Mutations in an antibody Fv against a Patescibacteria four-helix bundle

The binder covers two helical stretches and the short loop between them on a four-helix bundle protein from a Patescibacteria bacterium, a surface that mixes charged, polar and hydrophobic side chains. All structures and outcomes described here are computed, and none comes from an experiment.

Target sequence, possibly one domain of the protein: MAQYSHLPIYIKTYEFIKFVYRVVQQFRKEYKYSLGAELQQIIWQVLDEIIQTNSLPDSQKKEGIEKISRLFDKFKIRFRLAYEIGLITSKKFSQAQKEFGG

Starting Fv: VH: EVQLQQSGPELVKPGASVKISCKASGYKSNNVLFNWVKQSHGKNLEWIGLIDLLFGNARYNQKFKGKATLTVDKSSRTAYMELLSLTSEDSAVYYCAREPISELYFDVWGAGTTVTVSS VL: DIQMTQTTSSLSASLGDRVTISCRASQDGDIVVHWYQQKPDGTVNLLIFYTDSLQSGVPSRFSGSGSGTDYSLTISNLEQEDIATYFCQQDDGITRTFGGGTKLEIK

Predicted starting complex, target first:
Amino acid sequence: MAQYSHLPIYIKTYEFIKFVYRVVQQFRKEYKYSLGAELQQIIWQVLDEIIQTNSLPDSQKKEGIEKISRLFDKFKIRFRLAYEIGLITSKKFSQAQKEFGG
Amino acid sequence: EVQLQQSGPELVKPGASVKISCKASGYKSNNVLFNWVKQSHGKNLEWIGLIDLLFGNARYNQKFKGKATLTVDKSSRTAYMELLSLTSEDSAVYYCAREPISELYFDVWGAGTTVTVSS
Amino acid sequence: DIQMTQTTSSLSASLGDRVTISCRASQDGDIVVHWYQQKPDGTVNLLIFYTDSLQSGVPSRFSGSGSGTDYSLTISNLEQEDIATYFCQQDDGITRTFGGGTKLEIK
């Protein structure tokens, strides 16, 4: 737990989780526990996969990195939908991209 | 390198319609939106609308609802815009622009298609 | 709709100058502003996105800034190739609107 807590990608993802929670807090109630919950769940899966991949031998890390990328792709599509239906402002959307760029 | 190839100039009569195209080439994801922008008299830019390449969902500037119809052909990676009931006010250069689904900006623009409506 | 105003429609400057082009939103709406360059031949390029992020391949002499209702594009060390019309564009989540453009000419 403590050993990976100083890794840049772990720290960045943990801060992004806090950002996602703040954003979802402002969702209309009918989306908070559906689309909002999906966003939160996916980003937690990213953090869990970062932890798991860091514990693997180098020869096995490629599959973990690819899974992280696929999880981020799932997140991005749903995040765009939240923007399109008015749950996320353009400023919040751009902040997410600036801070986490991928 | 991604490029957007737009169809050639159109000379049309008032009351007719015209359909112009924008084909994406290059090695890129299908997670993109095509945006259309009108430029009048080499000056003013107006956003017409967008269409999702993958799902074909369109969203329009209210000003252009009923004037423009956006469609896509996923297999050819081509977006289309049809302009209806043309008047001289529709004479302009029409640009298509690519927007990645993960972003909110137009990262690639076509060269534009000139539409001239004349008697 | 949030309107974008570029009050300077035409600007003349010398090579090597520092030039600032302004863009003002009609209201603060949690917007982002992008800057596009339209060359004389009609070619349009993205320069700055999300207010202050430089697009890949764009020279570092271009920069963007702003917040609320006031946004600007700065070109340091002006070069001949910078002859163009510059447009700001806002995105408020509802629609996209462009400023009227600022045509930059070299003396």

Residues are numbered sequentially along each chain. Binder residues are labelled heavy or light, and the residues they contact belong to the target. Each mutant is built on and compared with the reference, the best design so far, which is initially the starting Fv.

Heavy Leu33Lys (CDR-H1) with heavy Ser102Lys (CDR-H3) decreases predicted affinity. Lys102 keeps the serine's contacts with target Lys76 and Gln97 and adds a salt bridge to Asp73. Lys33 forms one with Glu84 but also presses against Arg80, which the leucine only grazes. Placing positive charges beside Arg80 and Lys76 may cost more than the bridges return.

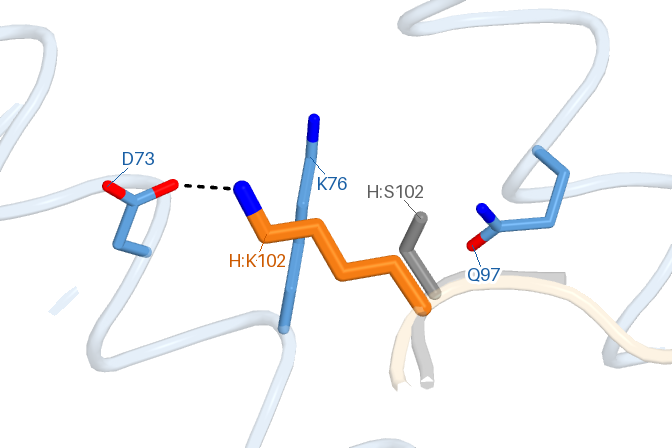
Heavy Ser102Lys near target Asp73, Lys76 and Gln97, with the old side chain gray, the new one orange and target residues blue. Each close-up shows one of several predicted models, with close polar atoms joined by dashes; the discussion ignores those that don't recur across predictions.

With heavy Glu103Asp (CDR-H3) and light Tyr50Glu (CDR-L2), predicted affinity decreases sharply. In the reference, Glu103 makes a backbone hydrogen bond to target Arg80, and Tyr50 lies against Ser94, Gln97 and Lys98. The mutant cannot be placed reliably on the target. Loss of the aromatic ring is a plausible cause, but the two mutations are not separated.

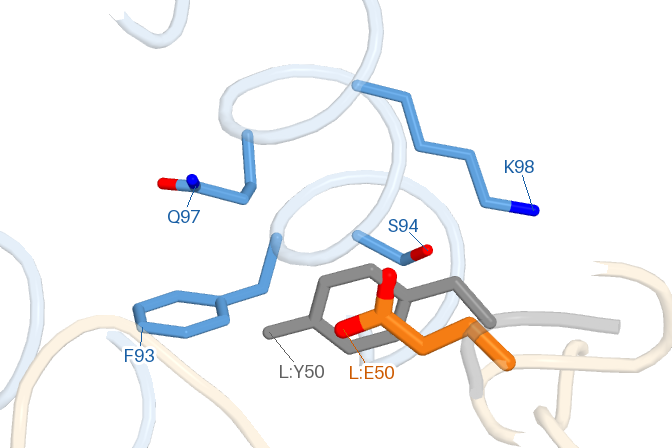
Light Tyr50Glu near target Phe93, Ser94, Gln97 and Lys98.

Heavy Leu104Tyr (CDR-H3) with light Asp91Lys (CDR-L3) leaves predicted affinity about the same. Tyr104 keeps the leucine's packing on target Tyr83 and Phe93, gives up Ser90 and hydrogen-bonds to Glu84. Lys91 preserves the aspartate's bonds to Tyr83 and Ser90. Heavy Glu99 and Ile101 lose their hold on Arg80 while light Asp30 gains a salt bridge to Lys92, so gains and losses may cancel.

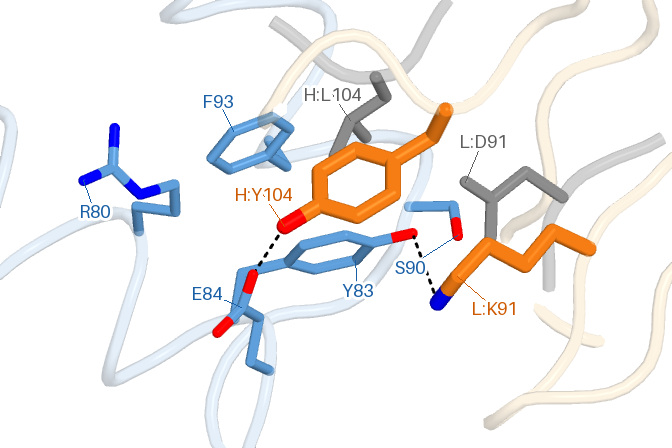
Heavy Leu104Tyr and light Asp91Lys with target Arg80, Tyr83, Glu84, Ser90 and Phe93.

Combining heavy Leu104Asp with light Tyr50Lys gives a large decrease in predicted affinity. No dependable complex emerges. Aspartate is a poor chemical match for the aromatic rings of target Tyr83 and Phe93, and lysine would bring a like charge toward Lys98, so either could be responsible.

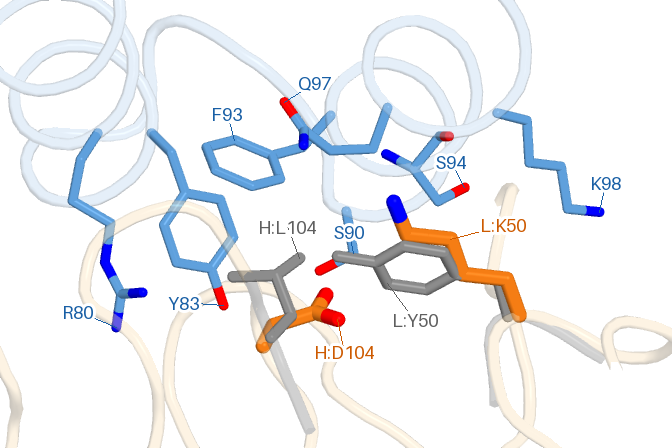
Light Tyr50Lys and heavy Leu104Asp laid onto the reference pose, near target Tyr83, Phe93, Gln97 and Lys98.

For heavy Ile101Tyr (CDR-H3) with light Arg96Met (CDR-L3), predicted affinity decreases greatly. Ile101 normally rests on target Arg80 and bonds to it through the backbone, while Arg96 places a like charge nearby. Removing that charge looks helpful in principle, but the tyrosine may be too bulky. The mutant's position is too uncertain to tell.

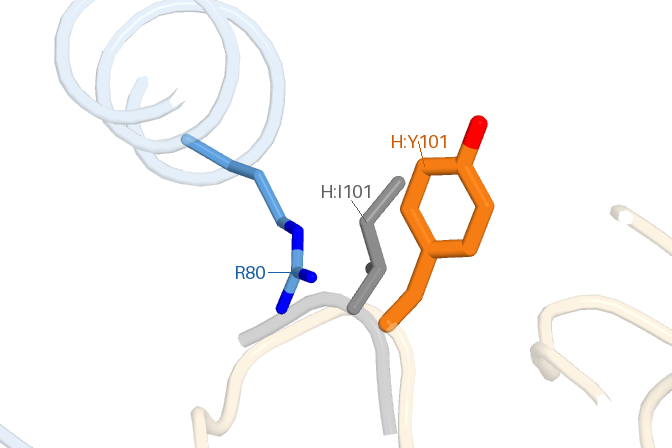
Heavy Ile101Tyr beside target Arg80.

Heavy Ser102Val alone decreases predicted affinity. Valine retains both the packing on target Lys76 and the backbone hydrogen bond to Gln97, so the contacts do not explain the loss.

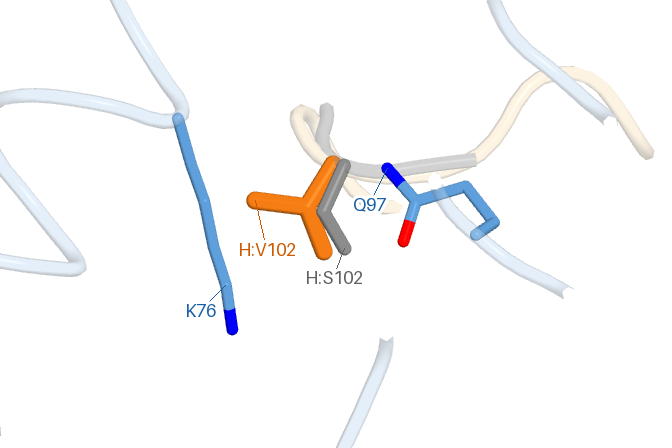
Heavy Ser102Val with target Lys76 and Gln97.

Heavy Leu104Trp with light Asp92Leu (CDR-L3) decreases predicted affinity steeply. The model finds no convincing placement. Asp92 only brushes target Ser90, whereas Leu104 sits against Tyr83, Ser90 and Phe93, so crowding by tryptophan is the likelier explanation, though it is not tested alone.

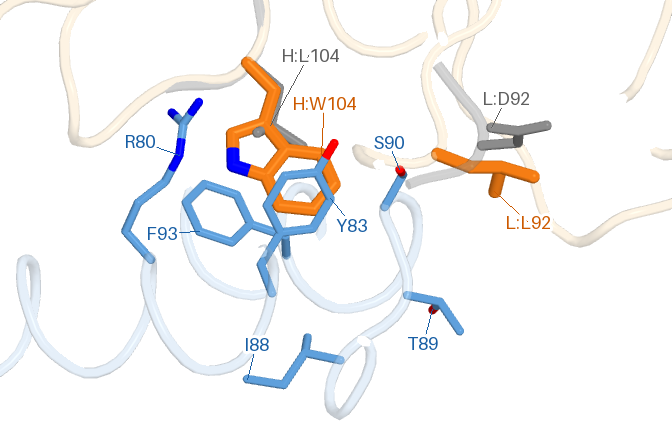
Heavy Leu104Trp and light Asp92Leu laid onto the reference pose, near target Tyr83, Thr89, Ser90 and Phe93.

With heavy Glu103Asn, predicted affinity increases. The backbone hydrogen bond to target Arg80 remains, and the shorter, neutral side chain adds one to Gln97. Light Asp30 lets go of Lys91, but heavy Leu33 now packs on Arg80, heavy Phe55 meets Ile77, and heavy Arg59 forms a salt bridge with Glu84. The heavy chain appears to seat more closely, and this mutant becomes the reference.

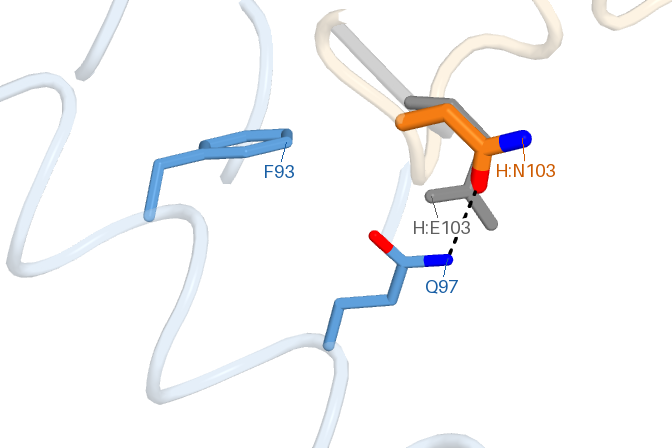
Heavy Glu103Asn near target Phe93 and Gln97.

Heavy Ile101Thr with heavy Asn103Gln produces a large decrease in predicted affinity. Ile101 in the new reference packs on target Lys76, Ile77 and Arg80, whereas the smaller, polar threonine makes only glancing contact. Gln103 keeps the backbone bond to Arg80 but loses Gln97. The lost hydrophobic packing probably matters, although both mutations may contribute.

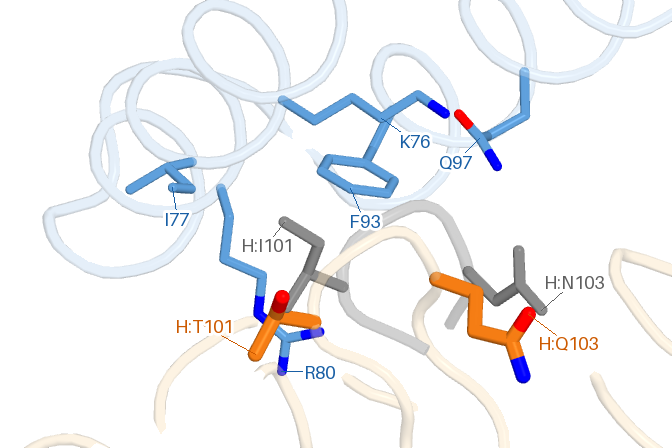
Heavy Ile101Thr and Asn103Gln with target Lys76, Ile77, Arg80, Phe93 and Gln97.

When heavy Phe55Leu (CDR-H2) accompanies heavy Asn103Arg, predicted affinity decreases strongly. Arg103 preserves the bonds to target Arg80 and Gln97, but Leu55 no longer holds Ile77. The contacts of heavy Leu33 with Arg80 and heavy Arg59 with Glu84 also vanish. A shorter reach at 55 or added positive charge at 103 could account for this.

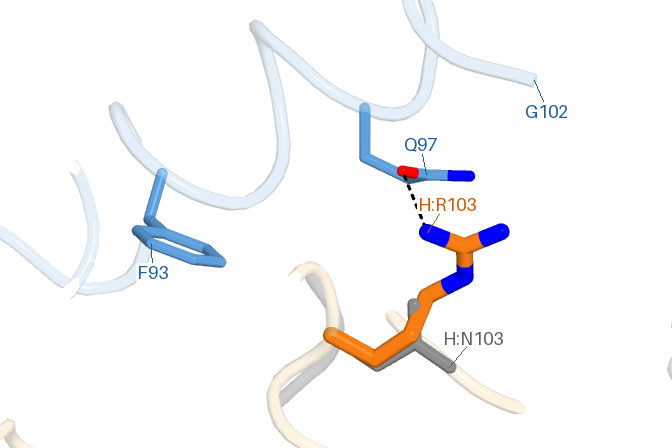
Heavy Asn103Arg near target Phe93, Gln97 and Gly102.

Heavy Glu99Asp (CDR-H3) decreases predicted affinity by a wide margin. The salt bridge to target Arg80 survives, yet heavy Leu33 and Arg59 lose their contacts and light Asp30 returns to Lys91. Keeping the bridge with a side chain one carbon shorter may pull the Fv out of position.

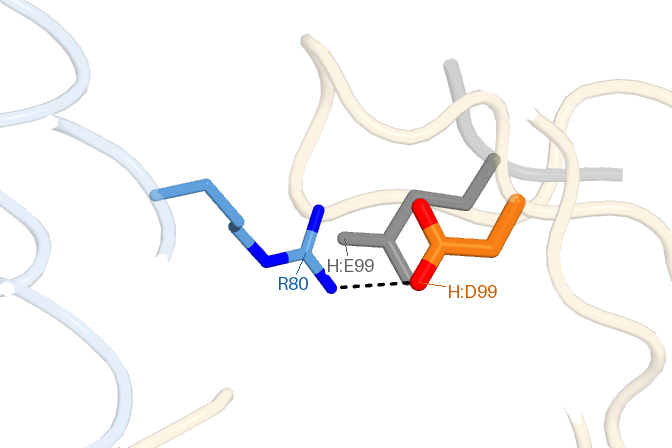
Heavy Glu99Asp with target Arg80.

For heavy Ser102Asn, the decrease in predicted affinity is large. Serine packs on target Lys76, while asparagine only skims Lys76, Phe93 and Gln97. Neighbouring heavy Ile101 also loses Lys76, and heavy Leu33 and Arg59 lose their partners. Together with the lysine and valine results, this suggests that position 102 suits a very small side chain.

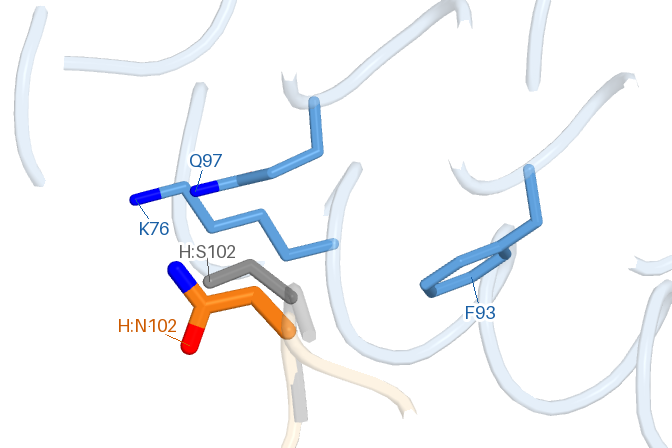
Heavy Ser102Asn near target Lys76, Phe93 and Gln97.

Heavy Leu33Tyr with heavy Asn103Gln leaves predicted affinity essentially unchanged. Tyrosine extends the leucine's packing from target Arg80 to Glu84, while glutamine again loses the bond to Gln97. The effects may offset each other, or both may be small. Since Gln103 is tolerated here, Thr101 is the stronger suspect in the earlier pair.

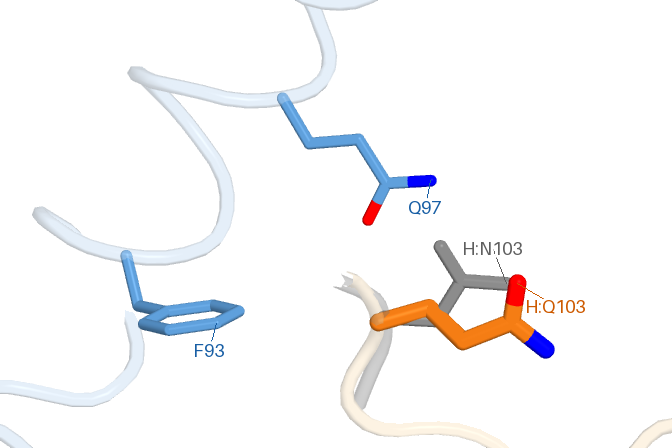
Heavy Asn103Gln near target Phe93 and Gln97.

Light Tyr50Lys on its own greatly decreases predicted affinity. Lysine still hydrogen-bonds to target Gln97 but lacks the ring's packing on Ser94 and Gln97, and heavy Tyr105 loses its own bond to Gln97. Glutamate here also accompanies a large decrease, which points to a need for the ring rather than for a particular charge.

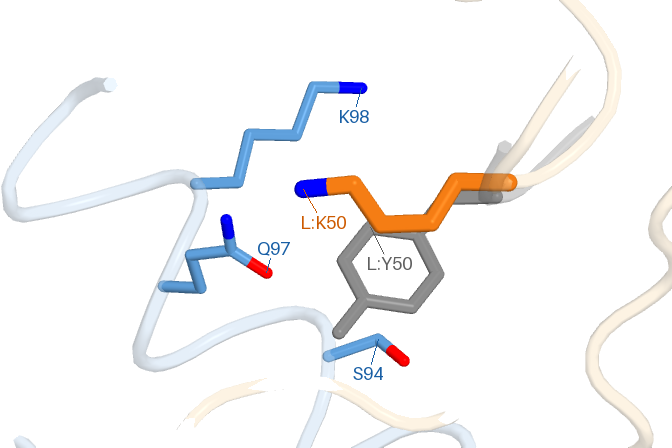
Light Tyr50Lys with target Ser94, Gln97 and Lys98.

Heavy Tyr105Phe (CDR-H3) with light Asp92Asn increases predicted affinity. Removing the hydroxyl ends the hydrogen bond from position 105 to target Gln97, and light Tyr50 loses its bond to the same residue. Asn92, like the aspartate, scarcely reaches Ser90. The contacts do not explain the gain, and neither mutation can be credited alone. Both pass into the new reference.

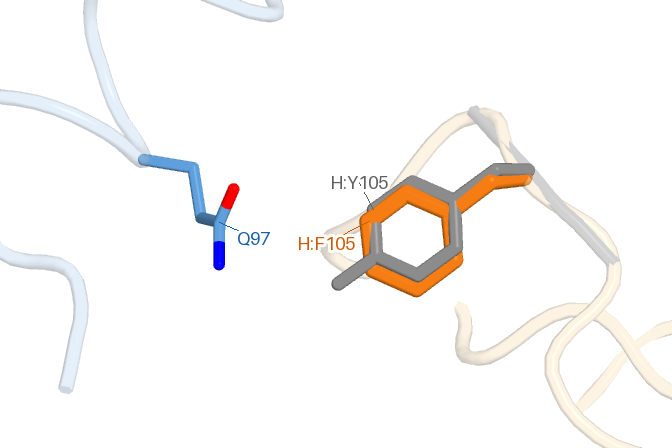
Heavy Tyr105Phe near target Gln97.

With heavy Leu104Tyr alone, predicted affinity decreases sharply. The ring packs on target Tyr83 and Phe93 but not Ser90, and light Asp91 and Gly93 lose hydrogen bonds to Tyr83 or Ser90. New contacts from heavy Asn31 to Asp73 do not compensate. The larger side chain may displace CDR-L3. Its earlier tolerance, alongside light Asp91Lys and on a different reference, suggests that the cost depends on context.

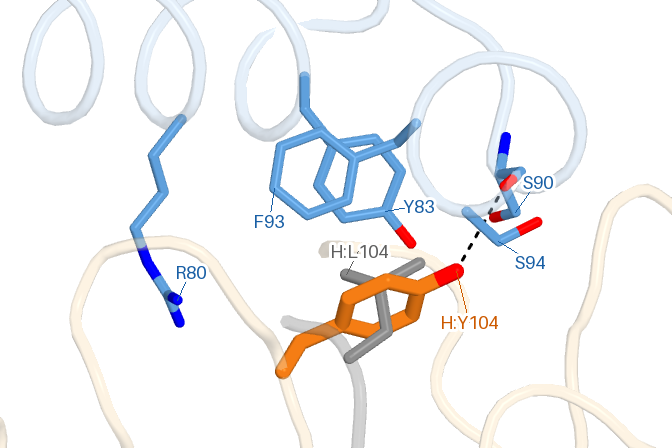
Heavy Leu104Tyr with target Arg80, Tyr83, Ser90, Phe93 and Ser94.

Heavy Leu33Tyr with light Arg96Lys makes little difference to predicted affinity. Tyr33 again spans target Arg80 and Glu84, and Lys96 keeps a positive charge near Arg80. The extra packing brings no evident net benefit.

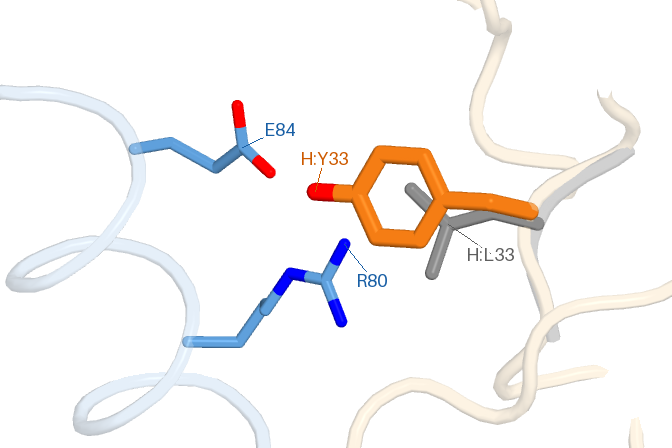
Heavy Leu33Tyr with target Arg80 and Glu84.

With heavy Asn31Leu (CDR-H1) and light Ile94Lys (CDR-L3), predicted affinity increases. Leucine packs on target Asp73 and Ile77, which asparagine hardly reaches, while position 94 has no stable target contact before or after. Light Asp30 gains hydrogen bonds to Ser90 and Lys91, and light Asp91 loses one to Ser90. Covering hydrophobic Ile77 is a plausible source of the gain, although an indirect effect of Lys94 remains possible. Both mutations are retained.

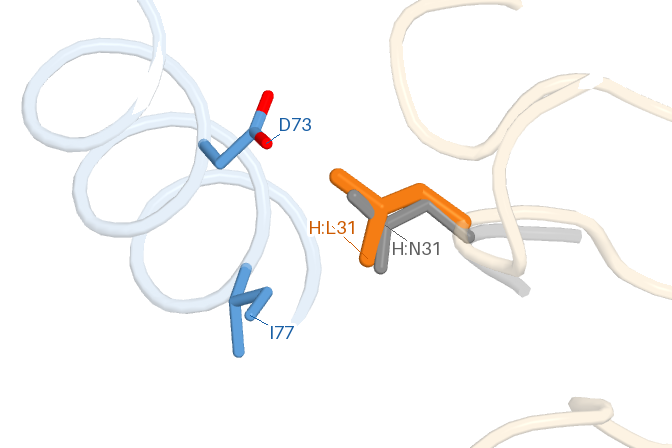
Heavy Asn31Leu with target Asp73 and Ile77.

This mutant is the best design overall, with a confidently modelled interface and a large increase in predicted affinity over the start. It carries heavy Asn31Leu, Glu103Asn and Tyr105Phe, and light Asp92Asn and Ile94Lys.

Final Fv: VH: EVQLQQSGPELVKPGASVKISCKASGYKSNLVLFNWVKQSHGKNLEWIGLIDLLFGNARYNQKFKGKATLTVDKSSRTAYMELLSLTSEDSAVYYCAREPISNLFFDVWGAGTTVTVSS VL: DIQMTQTTSSLSASLGDRVTISCRASQDGDIVVHWYQQKPDGTVNLLIFYTDSLQSGVPSRFSGSGSGTDYSLTISNLEQEDIATYFCQQDNGKTRTFGGGTKLEIK

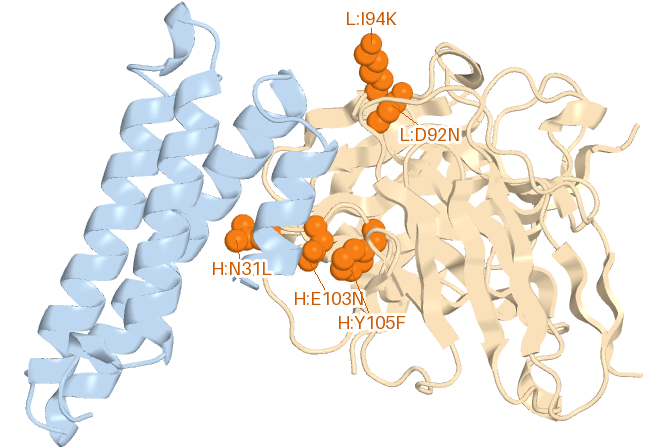
The final complex, with the target pale blue, the binder pale orange and the side chains that differ from the start as orange spheres.

The predictions favor an interface centred on target Arg80, held by a full-length glutamate at heavy 99, isoleucine at heavy 101 and backbone bonds from CDR-H3. Around it, they favor hydrophobic cover for Ile77 from heavy Leu31 and Phe55, a small serine at heavy 102, a neutral amide at heavy 103, and leucine at heavy 104 against Tyr83, Ser90 and Phe93. Light Tyr50 supplies a ring along Ser94, Gln97 and Lys98. The salt bridges from heavy Arg59 to Glu84 and light Asp52 to Lys98 are present in the final model but are not tested directly. The predictions argue against shortening heavy 99, enlarging heavy 102 or 104, and trading the packing side chains at heavy 101 or light 50 for polar or charged ones. New lysines beside target Lys76 and Arg80 also look unfavorable, even when they form salt bridges.